# A nanobody against an Echinicola DUF7793 protein

The target was a DUF7793 domain-containing protein from Echinicola.

Target sequence: MQYITTNTQEFQLLDNGIIFSRVLPNKYLELEDGRENLKAVATLAPGKRVAIVVDISQAKGISKECRALYGTKQCAEIQYAAGIVAKSKFSKLLGKFFLGFNKPLFPIRLFSDSTMAMEWLKTMKDDEKK

Starting nanobody, numbered sequentially along the chain: QVQLQESGGGLVQPGGSLRLSCAASGFTFSNYIMSWVRQAPGEGREWVSDILFNGNVPFYADSVKGRFTIARDNVKNTLYLLMDSLKSDDTAVYYCARERNTIRYSRKNNYDHWGQGTQVTVSS

The predicted pose of the binder on its target:
Amino acid sequence: MQYITTNTQEFQLLDNGIIFSRVLPNKYLELEDGRENLKAVATLAPGKRVAIVVDISQAKGISKECRALYGTKQCAEIQYAAGIVAKSKFSKLLGKFFLGFNKPLFPIRLFSDSTMAMEWLKTMKDDEKK
Amino acid sequence: QVQLQESGGGLVQPGGSLRLSCAASGFTFSNYIMSWVRQAPGEGREWVSDILFNGNVPFYADSVKGRFTIARDNVKNTLYLLMDSLKSDDTAVYYCARERNTIRYSRKNNYDHWGQGTQVTVSS
């Protein structure tokens, strides 16, 4: 399985093992959307943690509860690094709100360019065994 | 034929515990996300918990978080729900459900197979 769409995002497993994802146009992410999206990531790469690029450029917003989900152990059991791509002024502000967790459990960085995010993720390794 | 068979329900006092089991057959159990869903009398079905493929990532409804534990045994093809600190609000028929493996997720109809359910009654 190489591709999944949820109500709010689409996901593609790339040949290098990184997942590329984007938020669908004008979608606002609630907690249930975050759960669906984590399940989609786990389905694309069952039994292993992944690095992911998420393009939020067309997103409408994200709830505090959905944002908090990405700071949990459940998320860290699925993802070991994330590059957030935000190409517009609004999506850059949204990206800053997304990165507002007190202590992220894995590296997360904001980029204005998906190529830069991808290059950064290629330098990342799943350092946590189990 | 996909089959899901729940067991372990019963009558219990508030504060008590129960362990539900769901025996799965007719499919590769480890390839599916599995869920518990409950239905109280006169109400719609309420999601309780999910567990991912190898058992390492559970999700819980807020109403059961901290009291219920979901687990799976991919060798025995069995899904479990350990319920502690039961309350009268937990009274329901509990269903084992298999999540659909699809290229498109939906907030409705995420499940393609259900068990018959097992009754849990919490009464003072």

All structures and outcomes here were predicted by computation, and none was checked by experiment.

## CDR2 positions 50, 59 and 56

In trial 1, the binder bearing Asp50Ile was predicted to underperform the starting design, which remained the baseline. The mutation replaced a carboxylate in CDR2 with a branched hydrocarbon. Neither design could be placed reliably on the target, so no contacts were available to explain the decline.

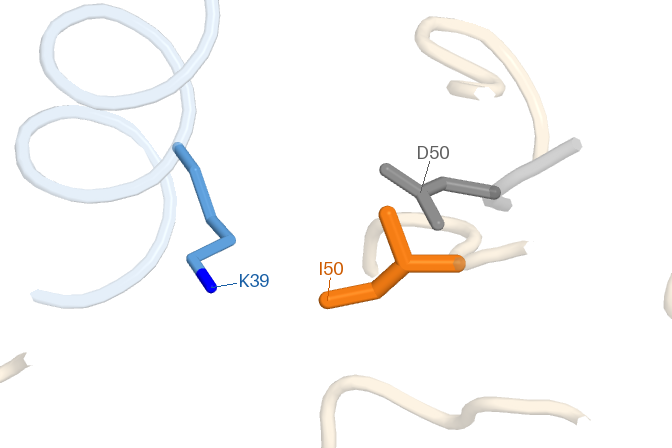
Asp50Ile near target Lys39, with the old side chain in gray, the new one in orange and the target residue in blue. Each close-up shows one of several predicted models, with close polar atoms joined by dashes; only those that persist from model to model count as bonds in the text.

Trial 2 introduced Phe59Val, and predicted binding declined. This exchanged an aromatic ring in CDR2 for a smaller side chain, but the binding mode was uncertain both before and after, leaving the cause open. Phe59 was retained.

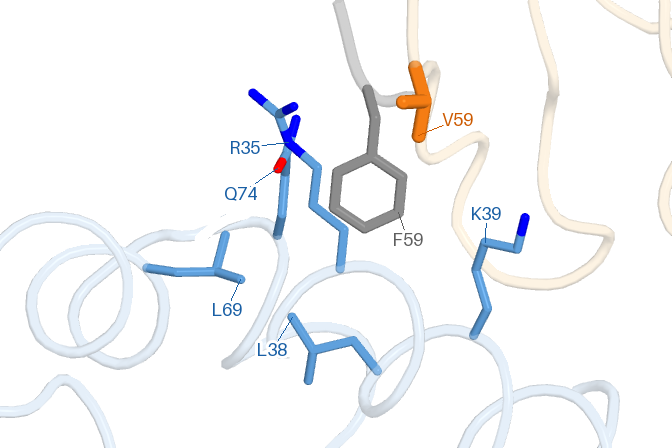
Phe59Val with target Arg35, Leu38, Lys39, Leu69 and Gln74.

All told, the Asn56Arg variant of trial 3 was predicted to bind the target more strongly. Where the starting design had lacked a dependable placement, this one had a defined interface, with Arg56 resting against target Glu77 and forming a salt bridge to it. Arginine's reach and positive charge, both missing in asparagine, plausibly helped anchor CDR2 to this helical residue. The variant became the baseline.

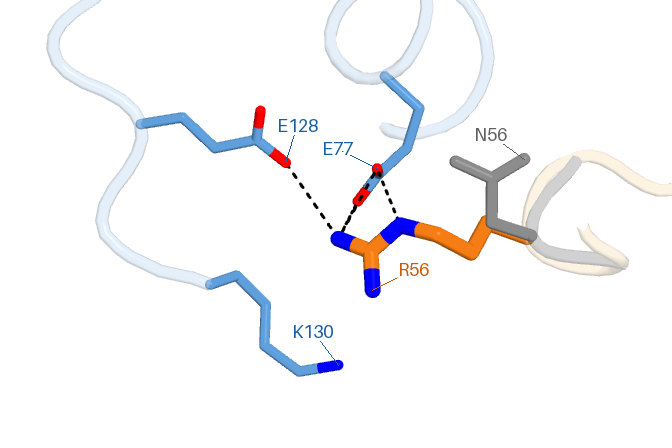
Asn56Arg with target Glu77, Glu128 and Lys130.

## CDR3 beside the target's N-terminal strand

In trial 4, the Arg104Lys variant probably bound about as well as the baseline, according to the prediction. Both arginine and lysine only grazed target Thr5. With the charge conserved and so little contact at stake, the form of the basic group seemed to matter little. The baseline kept Arg104.

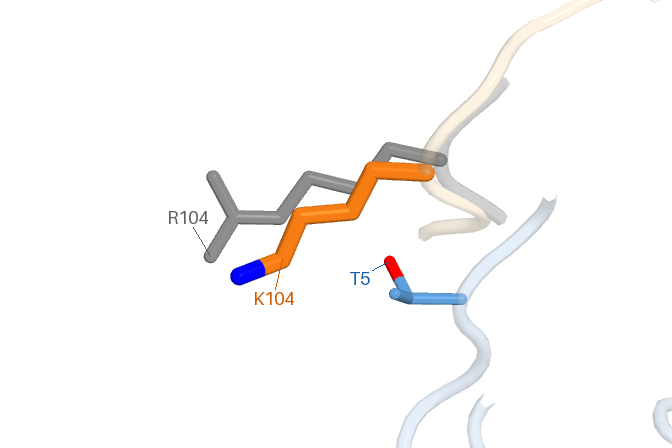
Arg104Lys beside target Thr5.

## CDR2 and CDR1 along the helix around target Lys39

In trial 5, the binder bearing Phe59Met fell far short of the baseline in predicted binding. Phe59 had lain against target Arg35, Leu38 and Lys39, whereas the variant could not be positioned with confidence. Leucine and the hydrocarbon stems of arginine and lysine can offer a nonpolar surface, which a flat ring may have covered better than flexible methionine. The mutation was dropped.

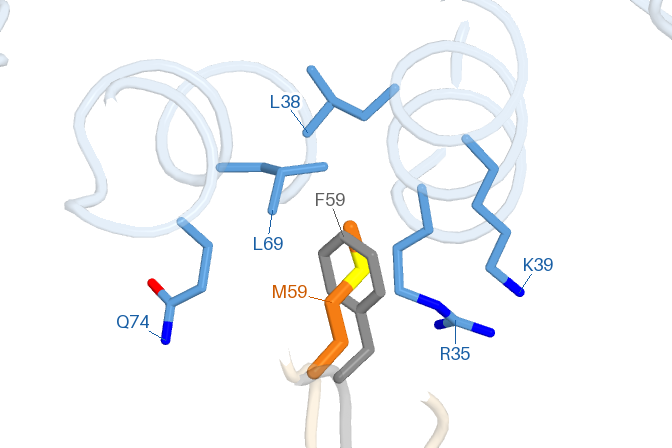
Phe59Met with target Arg35, Leu38, Lys39, Leu69 and Gln74.

Trial 6 made the mutation Phe53Glu, and the computed outcome was a steep decline in binding. Phe53, in CDR2, had covered target Ala42 and Thr43 farther along the helix. With glutamate, the binder's placement became uncertain. Those small, uncharged residues presumably offered a carboxylate little compensation for shedding water, and Phe53 stayed.

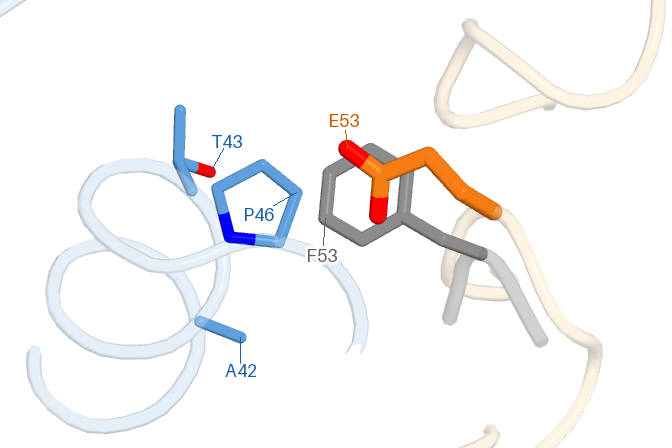
Phe53Glu with target Ala42, Thr43 and Pro46.

Overall, the Phe53Leu variant of trial 7 was expected to bind more weakly than the baseline. The ring's contact with target Ala42 and Thr43 again gave way to an unresolved interface, although the penalty was smaller than with glutamate. Leucine's hydrophobicity may have partly made up for the lost ring. It was not carried forward.

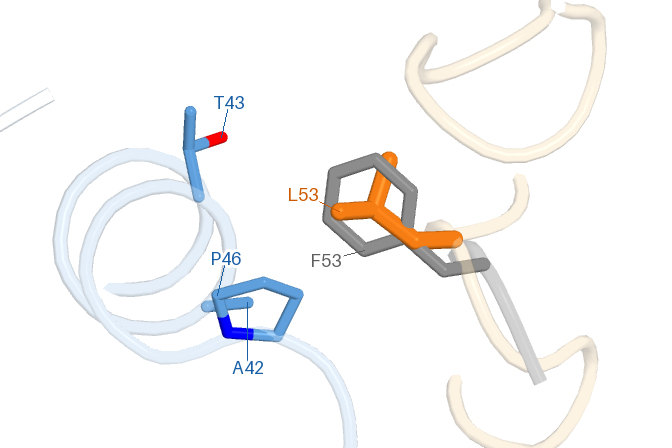
Phe53Leu with target Ala42, Thr43 and Pro46.

In trial 8, modelling indicated that the Phe59Trp variant probably bound far worse than the baseline. Phenylalanine had fitted against target Arg35, Leu38 and Lys39, but no trustworthy arrangement emerged with tryptophan. Aromatic character alone appeared insufficient, perhaps because the larger indole did not fit the same space. The mutation was set aside.

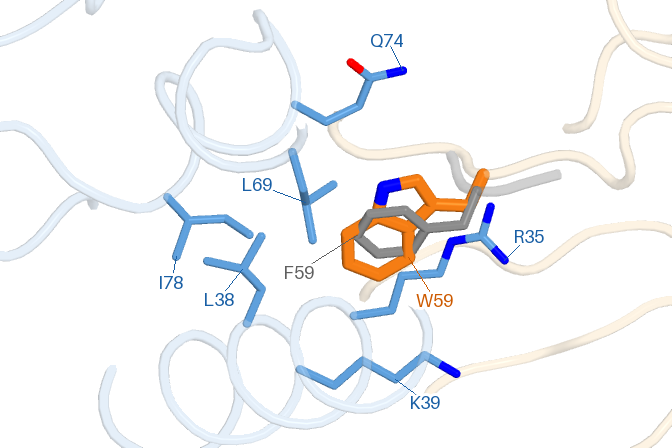
Phe59Trp with target Arg35, Leu38, Lys39, Leu69, Gln74 and Ile78.

In trial 9, the binder bearing Phe59Val, now alongside Arg56, was predicted to underperform the baseline by a wide margin. It lost its defined placement and was discarded. Valine was likely too short to span target Arg35, Leu38 and Lys39 as the ring had. Together with methionine and tryptophan, it suggested that this site depended on phenylalanine's particular size and shape.

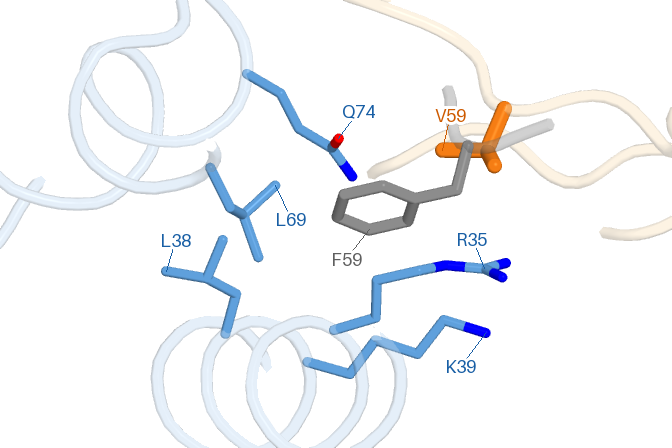
Phe59Val with target Arg35, Leu38, Lys39, Leu69 and Gln74.

Trial 10 introduced Ile33Met in CDR1, and predicted binding fell sharply. Ile33 had leaned against target Lys39, while the variant's position was too uncertain to assign contacts. A compact, branched side chain may have supported the lysine's stem better than a longer, more mobile one. Ile33 was kept.

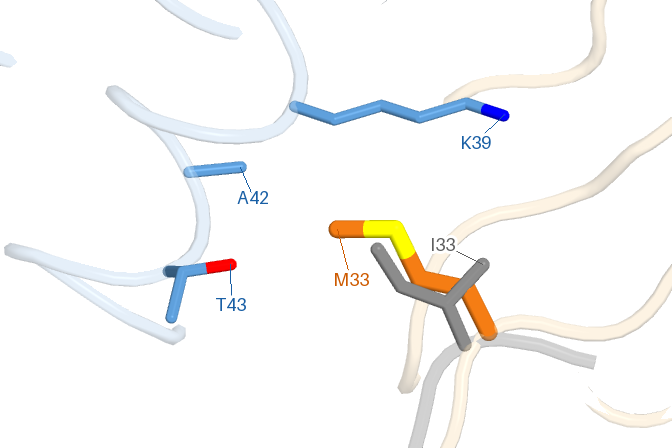
Ile33Met with target Lys39, Ala42 and Thr43.

All told, the Phe53Gly variant of trial 11 was computed to bind much more weakly than the baseline. Glycine removed the side chain that had met target Ala42 and Thr43, possibly loosening the loop too, and no reliable complex resulted. The substitutions at this position were all consistent with a need for a broad nonpolar surface. The baseline was unchanged.

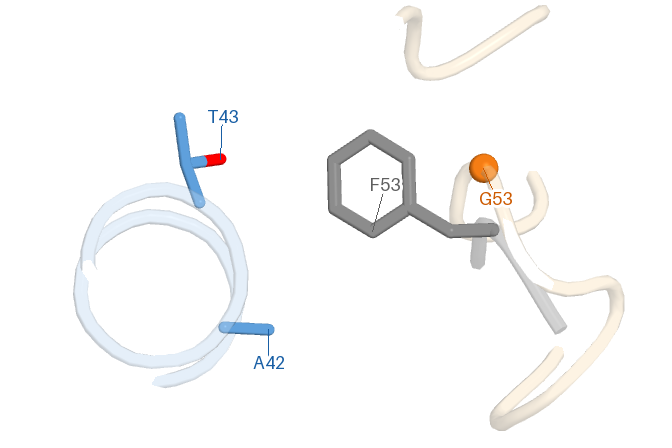
Phe53Gly with target Ala42 and Thr43.

## CDR3 near target Glu32

In trial 12, the prediction was that the Asn110Arg variant probably bound better than the baseline. Asn110 had made no consistent contact, whereas Arg110 formed a salt bridge with target Glu32, while also bringing its positive charge near target Lys39. Elsewhere, binder Leu52 gained packing against Lys39, but binder Asp50 and Phe59 lost theirs against Lys39 and Leu38, respectively. The new charge pair may have outweighed the repulsion and those losses. Arg110 joined Arg56 in the baseline.

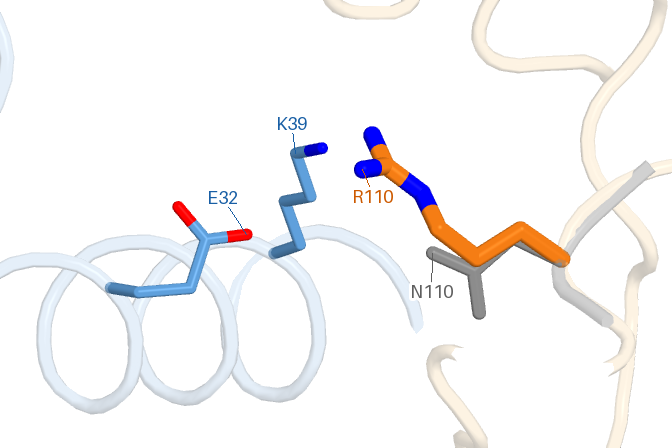
Asn110Arg with target Glu32 and Lys39.

## CDR2 beside target Gln74

In trial 13, the binder bearing Pro58Thr greatly outperformed the baseline in predicted binding. Pro58 had only brushed target Gln74, whereas Thr58 made a backbone hydrogen bond to it. Binder Asp50 also regained its packing against target Lys39, as did Phe59 against Leu38. Proline lacks an amide hydrogen and restricts the backbone, so replacing it may have allowed the bond and helped neighbouring residues settle. Thr58 was carried forward.

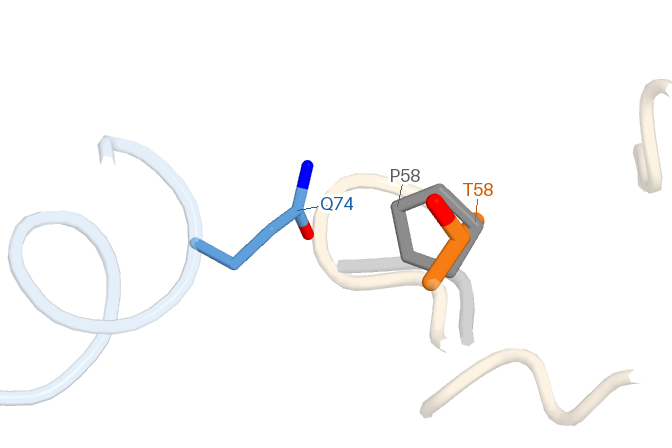
Pro58Thr beside target Gln74.

Trial 14 applied Thr58Asp to this new baseline, and the modelled result was a decline in binding. The backbone hydrogen bond to target Gln74 persisted, and binder Phe59 gained contact with that glutamine, but Arg56 lost its packing against target Glu77. The added negative charge may have disturbed the neighbouring arginine and glutamate, suggesting that the side chain mattered even where the bond came from the backbone. Thr58 stayed.

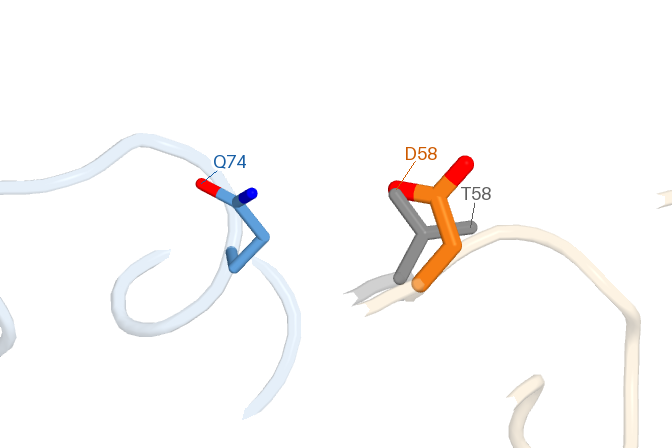
Thr58Asp beside target Gln74.

Overall, the Val57Tyr variant of trial 15 was predicted to bind far more weakly than the baseline. Val57 had nestled among target Gln74, Glu77 and Ile78, and the variant had no dependable orientation. Tyrosine was probably too bulky for a space that accommodated valine. The mutation was not kept.

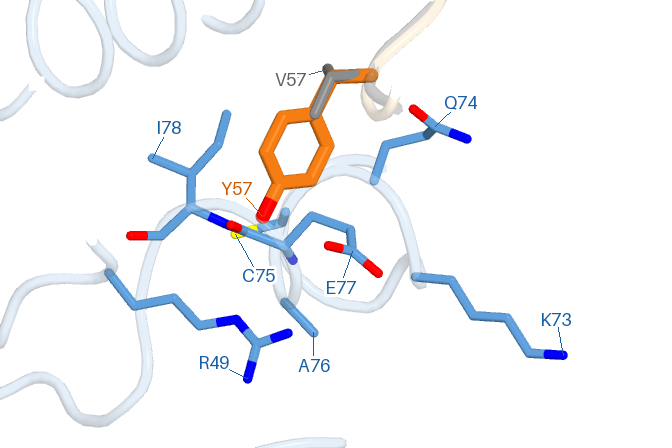
Val57Tyr laid onto the baseline's pose, with nearby target residues including Arg49, Lys73, Gln74, Glu77 and Ile78.

## The whole interface

The best design carried Asn56Arg, Pro58Thr and Asn110Arg. It was predicted to bind far better than the starting nanobody, and its interface was modelled with confidence.

Final sequence: QVQLQESGGGLVQPGGSLRLSCAASGFTFSNYIMSWVRQAPGEGREWVSDILFNGRVTFYADSVKGRFTIARDNVKNTLYLLMDSLKSDDTAVYYCARERNTIRYSRKNRYDHWGQGTQVTVSS

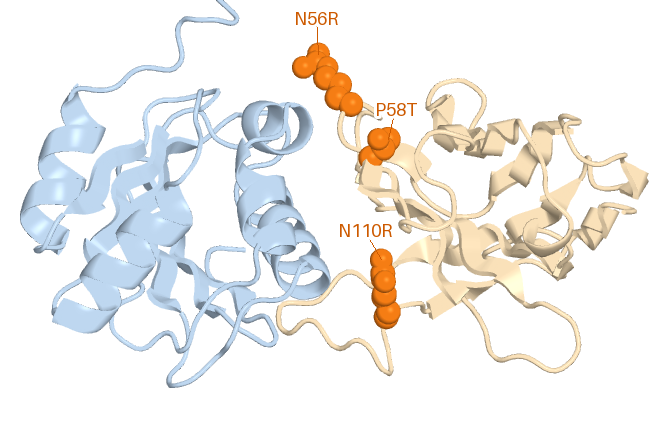
The final complex, with the target in pale blue, the binder in pale orange and the side chains from Asn56Arg, Pro58Thr and Asn110Arg as orange spheres.

The predictions favored closely fitted nonpolar side chains against the target's helices: binder Phe59 on Arg35, Leu38 and Lys39, Phe53 on Ala42 and Thr43, Ile33 on Lys39, and the small Val57 among Gln74, Glu77 and Ile78. At position 58 they favored neutral threonine, with a backbone able to hydrogen bond to target Gln74.

They also favored complementary charges. Binder Arg56 paired with target Glu77, binder Asp50 and Glu99 with target Lys39, and binder Arg107 with target Glu32, Asp33 and Glu36. Arginine was preferred to asparagine at position 110, although its role remained uncertain, since the final model retained its proximity to Lys39 but not its bridge to Glu32.

In CDR3, Ile103 and Tyr105 made backbone hydrogen bonds with the target strand at Thr5, and Tyr105 also lay against the helix and hydrogen bonded to target Thr43. Framework Trp47 rested on target Arg35. Like Glu99 and Arg107, these binder residues were never varied, so their value was inferred from contacts alone.

The predictions argued against replacing either interface phenylalanine, even with another hydrophobic residue, and against methionine at 33, isoleucine in place of the acid at 50, a bulky ring at 57, and proline or aspartate at 58.